# A minibinder against Thermosipho sirohydrochlorin cobaltochelatase

Target, possibly a single domain of the enzyme: MKGILLVAHGSRVQETKEIAYRYFEDLRKKYKNCKLGFMEFNEPSIENAVKEFLKEKVEEIVVLPLFLFEGIHIKKDIPEILEKYPIKFKILKPILYDKRVSGILFERIEKGEIY

Starting binder, 94 residues: NSSEEILAIKAEIFSLIFFIEDLIRAFMPDGEEVKSQLNQIEEAAMGGNVTPDQVEELRDLVTSYAEDNGISPEDVEELYDLIDQLIAAVEALQ

Co-folded model of the target and the binder:
Amino acid sequence: MKGILLVAHGSRVQETKEIAYRYFEDLRKKYKNCKLGFMEFNEPSIENAVKEFLKEKVEEIVVLPLFLFEGIHIKKDIPEILEKYPIKFKILKPILYDKRVSGILFERIEKGEIY
Amino acid sequence: NSSEEILAIKAEIFSLIFFIEDLIRAFMPDGEEVKSQLNQIEEAAMGGNVTPDQVEELRDLVTSYAEDNGISPEDVEELYDLIDQLIAAVEALQ
């Protein structure tokens, strides 16, 4: 059995946490056995999500980073947490470059949506 | 195989630890010694050196807490069962 772990960086800014939950709710509509984990500042932590997967007898965690870029903390921090536990994992690519993201940027310019 | 069997036993140990933690929080929220011993067991399991004696000590602390607080064995029967399973799993890893 596989578990999907959506990883967000976390933030002290409440709106940022709420955005992560919105993506998580969309993910749960399409995929079973999903959990959300934050790297910093927010609950649940990545570690708490791993503990829940272990209680459920999940055999492999598929990590989905909710990031636009790879960071050195992501490449180090996520593996270091997961390697503490006797559970297999793989880390999917973050968003990185995708022309659909470029389309969102163009739309912001064209519509003049001001922060 | 032997490698996958060891991984499965270790996964079972952590699963049992986390279920025991849930029950301790629910039934023994002020049990400082019980919580401290469980934390030591978790740390030892992460380091690959958890022992049956450590889990036996947890069982003793749970029993002492239950007696001191008037908790009947029937009310925490699942907790004792999980601790006994953890002892067996740790023994299997030895």

The site on the target combined helical residues (Lys51, Glu52, Leu54, Lys55, Lys84), loop residues (Lys57, Val58, Glu59, Tyr85, Pro86) and Lys88 on a strand. It offered nonpolar surface at Leu54, Tyr85 and Pro86, among many lysines. The binder met it mostly with helix 1, with some help from helix 2.

All structures and binding effects here were computed, not measured, and may be mistaken. Each mutant was made from the best design so far and compared with it.

## Along binder helix 1

The first mutant carried Ile24Val, at a helix 1 position with no consistent contact with the target. It ranked about the same, and the change was not kept. Valine made no lasting contact either, so the lost methyl group probably mattered little to the interface.

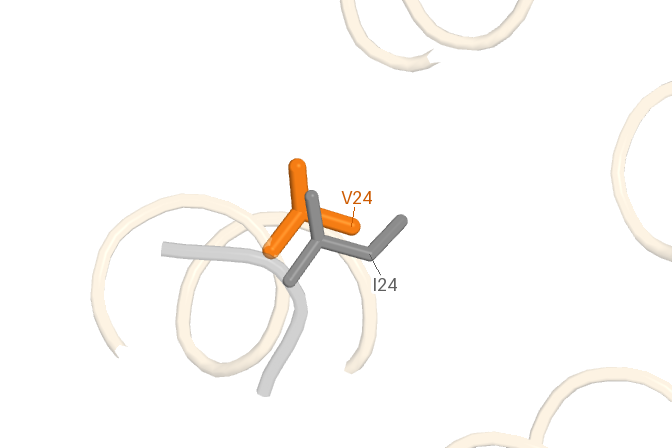
Binder change Ile24Val, with no target residue near enough to draw; close-ups show old side chains in gray, new ones in orange and target residues in blue. Dashes in these pictures mark polar contacts in a single prediction; the text counts only contacts that most of the models share.

Ala11Pro and Asp22Glu came together. Binder Ala11 had grazed target Leu54 and Pro86, while Asp22 had formed a salt bridge with target Lys55. The mutant ranked far worse and had no reliable modelled pose. Proline lacks the backbone NH that a helix uses for hydrogen bonding, and glutamate holds its charge farther out than aspartate. Either could have done harm, and the pair could not separate them.

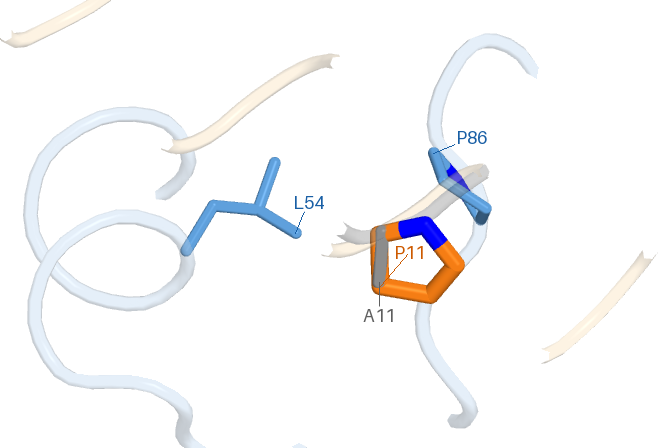
Ala11Pro, overlaid on the earlier pose, beside target Leu54 and Pro86.

Ser15Gln lengthened a small side chain that had lightly brushed target Leu54, Lys55 and Lys57. This mutant underperformed in silico, and its position on the target was uncertain. A plausible reading is that glutamine needed more room than there was between the helix and the target.

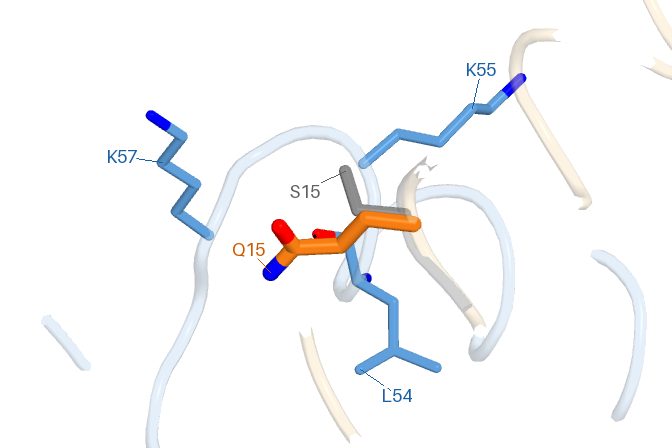
Ser15Gln with target Leu54, Lys55 and Lys57.

Leu7Glu put an acid where leucine had rested against target Pro86 and Lys88. The ranking was essentially unchanged, and leucine stayed. Glu7 made no consistent contact, but elsewhere binder Ser15 settled against target Lys55, Glu21 formed a salt bridge with target Lys51, and Asp22 came near the like-charged target Glu52. Gains and losses may have cancelled, and leucine's contacts appeared dispensable.

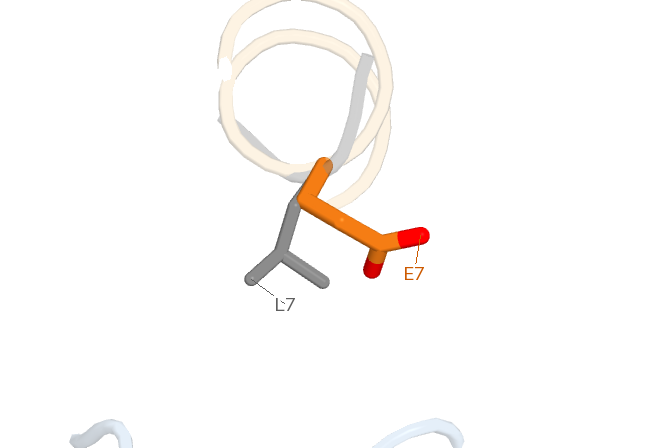
Leu7Glu, with the old binder overlaid on the new pose and no target residue near enough to draw.

Asp22Gln replaced the binder's salt-bridge partner for target Lys55 with a longer, neutral amide. The result was expected to be a much weaker binder, and no dependable pose emerged. Glutamine can hydrogen-bond but cannot pair charges, so the lost bridge was a likely cause. Length may also have mattered, since both replacements tried here were longer than aspartate.

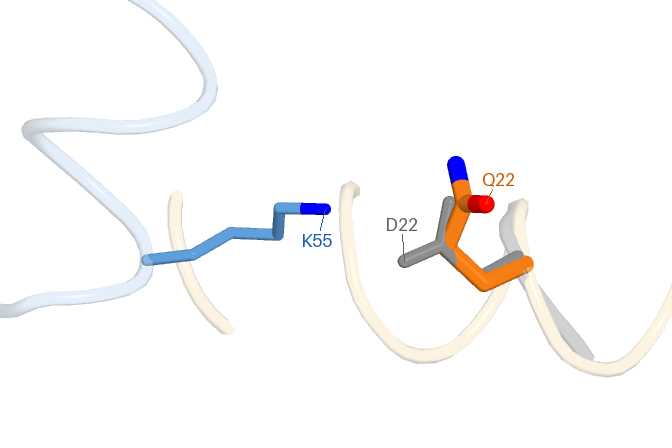
Asp22Gln, overlaid on the earlier pose, beside target Lys55.

The next mutant combined Leu7Ile with Phe18Leu. Binder Leu7 had touched target Pro86 and Lys88, and the Phe18 ring had lain against target Lys51, Leu54, Lys55 and Tyr85. It ranked worse, with no convincing placement on the target. Both changes kept nonpolar character but altered shape: isoleucine branches next to the backbone, and leucine covers less surface than phenylalanine. This mutant alone could not assign the loss to either.

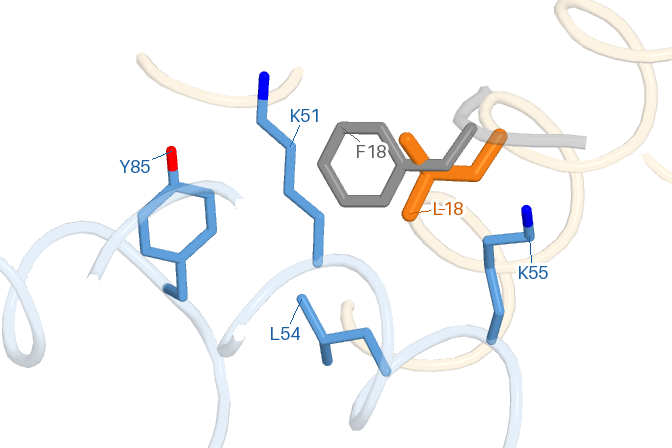
Phe18Leu in the double mutant, with target Lys51, Leu54, Lys55 and Tyr85.

## Around target Leu54, Tyr85 and Pro86

On binder helix 2, Met46Val shortened a side chain that had leaned on target Tyr85. The mutant performed comparably in silico, and methionine was retained. Valine touched target Lys84 instead, apparently trading one modest contact for another.

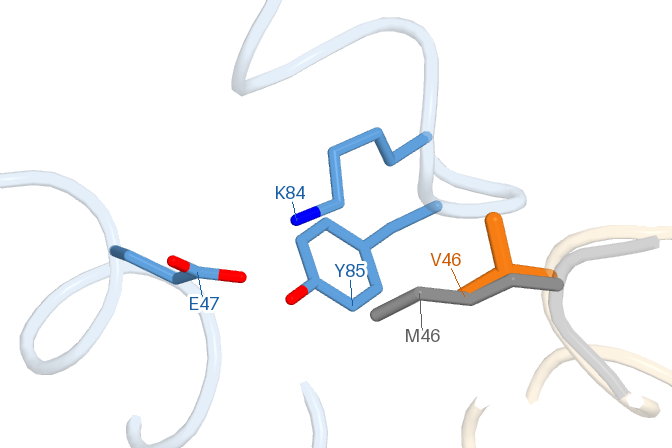
Met46Val with target Glu47, Lys84 and Tyr85.

Phe14Arg exchanged a ring that had sat against target Tyr85 and Pro86 for a long, positive side chain. It underperformed badly in silico, leaving no trustworthy pose. Aromatic rings fit well against tyrosine and proline, and covering that surface with a charged group would mean stripping water from the charge, probably at considerable cost.

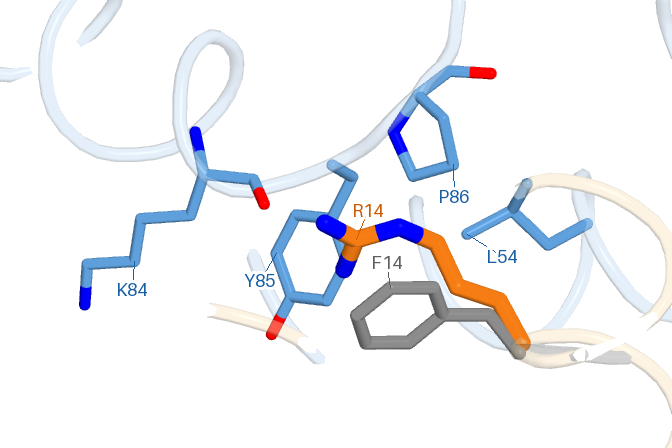
Phe14Arg, overlaid on the earlier pose, with target Leu54, Lys84, Tyr85 and Pro86.

Ala11Asp introduced a carboxylate where alanine had just reached target Leu54 and Pro86. This mutant ranked far worse and could not be placed with confidence. The short aspartate would probably have held its charge against nonpolar surface, and it is also a poorer helix former than alanine.

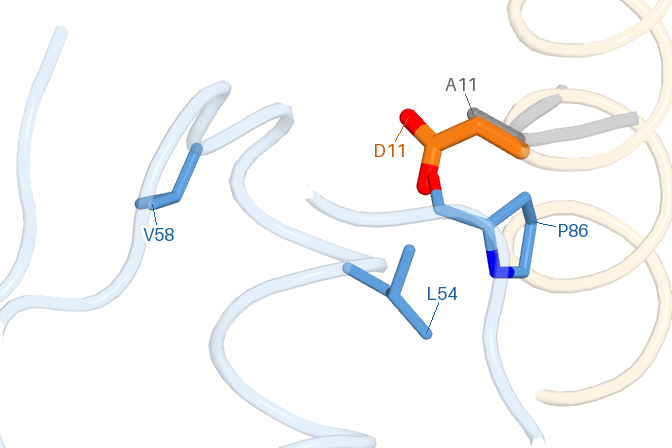
Ala11Asp, overlaid on the earlier pose, with target Leu54, Val58 and Pro86.

Phe18Asp swapped the ring that spanned target Lys51, Leu54, Lys55 and Tyr85 for a small acid. The prediction was for a far weaker binder, again without a reliable pose. Nearby lysines might seem to invite an acid, but their side chains are mostly hydrocarbon. The ring had probably been using those stems, together with the leucine and tyrosine, as a nonpolar bed.

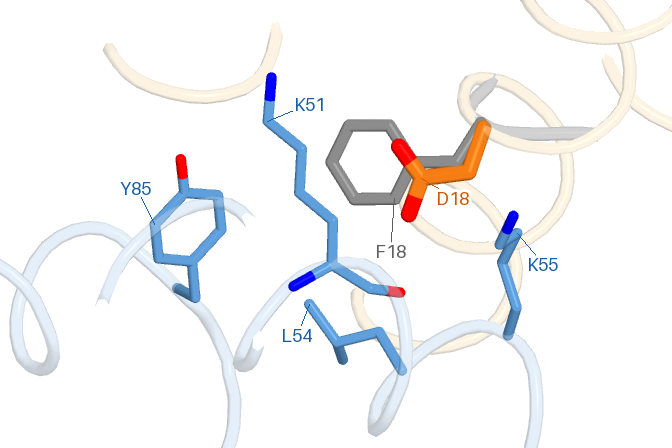
Phe18Asp, overlaid on the earlier pose, with target Lys51, Leu54, Lys55 and Tyr85.

Phe18Leu then appeared alone, replacing the same ring with an aliphatic side chain. It ranked level with the starting design, which remained the best so far. Leucine kept contact with target Lys51 and Lys55 but lost Leu54 and Tyr85. Position 18 therefore seemed to need nonpolar bulk more than aromaticity. The earlier double mutant's loss presumably came from Leu7Ile or from the combination.

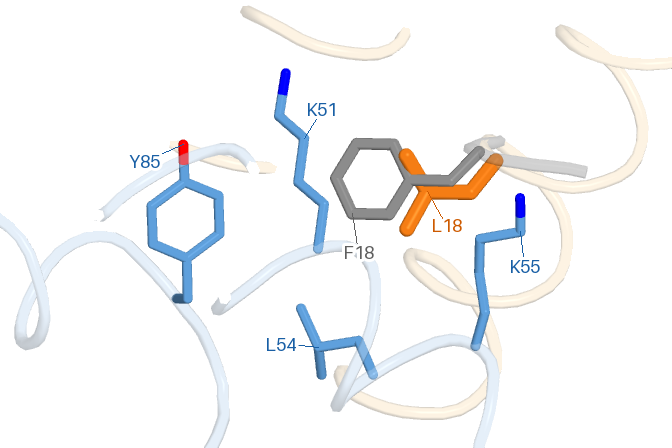
Phe18Leu with target Lys51, Leu54, Lys55 and Tyr85.

## Facing the target's loops and lysines

Ala11Ile enlarged the methyl group that had made only glancing contact with target Leu54 and Pro86. The mutant outperformed the starting design in silico and became the best design so far. Isoleucine reached target Lys57 and Glu59, probably lying along their hydrocarbon portions. Taken with the aspartate result, this suggested spare room that suited a nonpolar group.

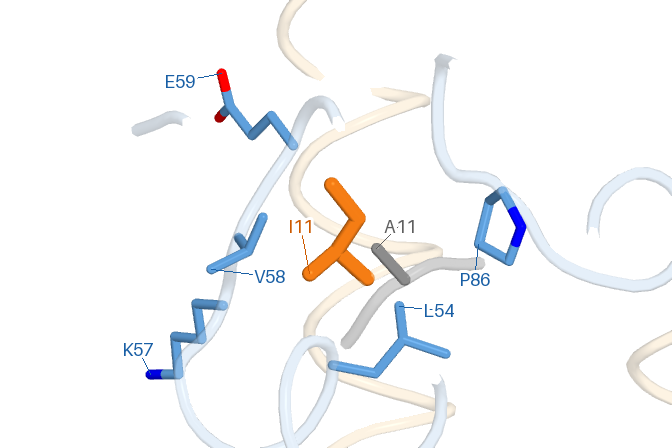
Ala11Ile with target Leu54, Lys57, Val58, Glu59 and Pro86.

With Ile11 in place, Phe19Ile altered a binder residue that had rested on target Lys55. The ranking hardly moved, and phenylalanine stayed. Isoleucine lay against the same lysine, so either nonpolar side chain seemed adequate.

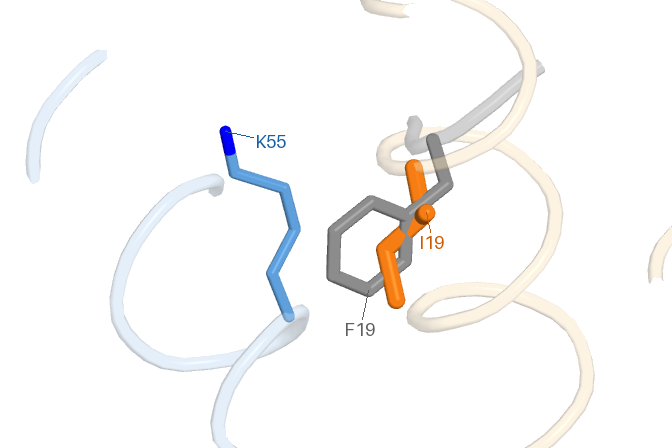
Phe19Ile beside target Lys55.

Leu7Arg replaced a leucine that, in the Ile11 design, touched target Pro86. This mutant was expected to be a stronger binder, and the change was carried forward. Arginine lay against target Lys88, despite bringing two positive charges close. Binder Ile11 also gained contact with target Pro86, and Phe14 with target Leu54. Charge pairing could not explain the gain, which may instead have come from a slightly closer seating of the helix.

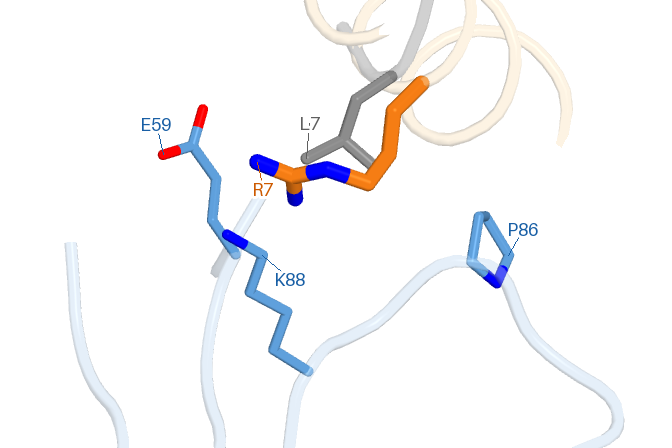
Leu7Arg with target Glu59, Pro86 and Lys88.

Lys10Arg and Glu12Asn were made together on the design carrying Arg7 and Ile11. Binder Lys10 had lain against target Pro86, while Glu12, salt-bridged to target Lys57 at the start, now only skimmed it. The pair ranked better, and both changes were kept. Arg10 preserved the proline contact, and Asn12 formed a hydrogen bond to target Lys57. That bond may have helped, as may arginine's broad, flat end, but neither change was tested alone.

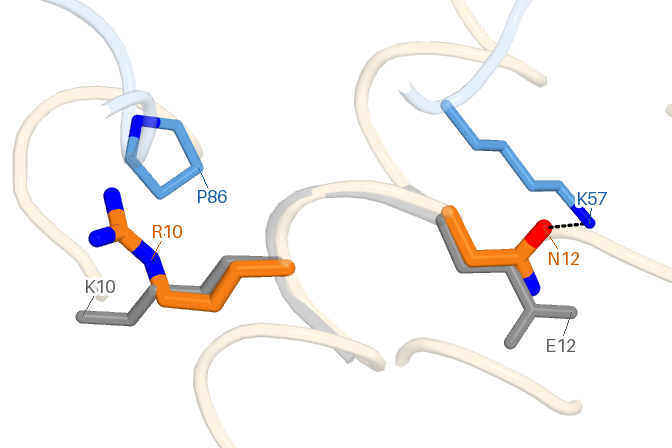
Lys10Arg and Glu12Asn with target Lys57 and Pro86.

Phe14Glu placed an acid where the binder's ring now covered target Leu54, Tyr85 and Pro86. The mutant underperformed by a wide margin in silico, had no credible pose and was discarded. With both charge signs faring poorly here, the likely problem was the loss of nonpolar cover over this patch.

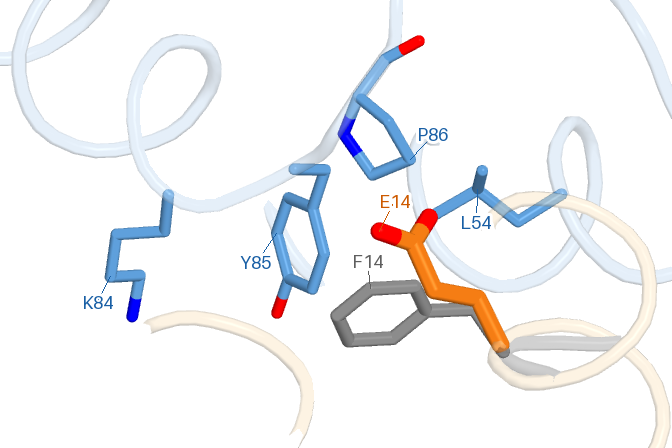
Phe14Glu, overlaid on the earlier pose, with target Leu54, Lys84, Tyr85 and Pro86.

## The whole interface

The best design overall carried Leu7Arg, Lys10Arg, Ala11Ile and Glu12Asn. It ranked far better than the start, and its interface was predicted with confidence.

Final binder: NSSEEIRAIRINIFSLIFFIEDLIRAFMPDGEEVKSQLNQIEEAAMGGNVTPDQVEELRDLVTSYAEDNGISPEDVEELYDLIDQLIAAVEALQ

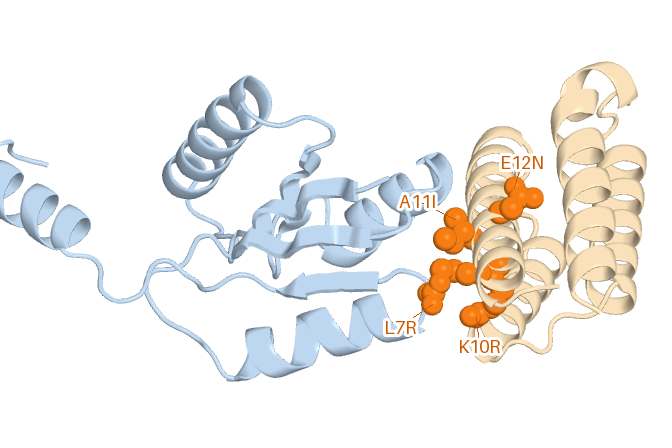
The final complex, with the target in pale blue, the binder in pale orange and the side chains that differ from the start as orange spheres.

For this target, the predictions favored a nonpolar stripe along binder helix 1. Phe14 covered target Leu54, Tyr85 and Pro86, Phe18 lay across target Lys51, Leu54, Lys55 and Tyr85, and Ile11 reached target Lys57, Glu59 and Pro86. Leucine could serve at binder position 18, isoleucine at 19 and valine at 46, though without gain.

Around that stripe, the models favored polar side chains of suitable reach. Binder Asp22 paired with target Lys55, Glu21 with target Lys51, and Asn12 hydrogen-bonded to target Lys57. The small Ser15 hydrogen-bonded to the backbone of target Lys55. Binder Arg7 and Arg10 both lay on target Pro86, with Arg7 also hydrogen-bonding to its backbone.

The predictions argued against either charge at binder position 14, aspartate at 11 or 18, and glutamine at 15 or 22. Proline at 11 and glutamate at 22 were disfavored as a pair. Despite the target's many lysines, the modelled interface favored acids at its edge and hydrocarbon at its center.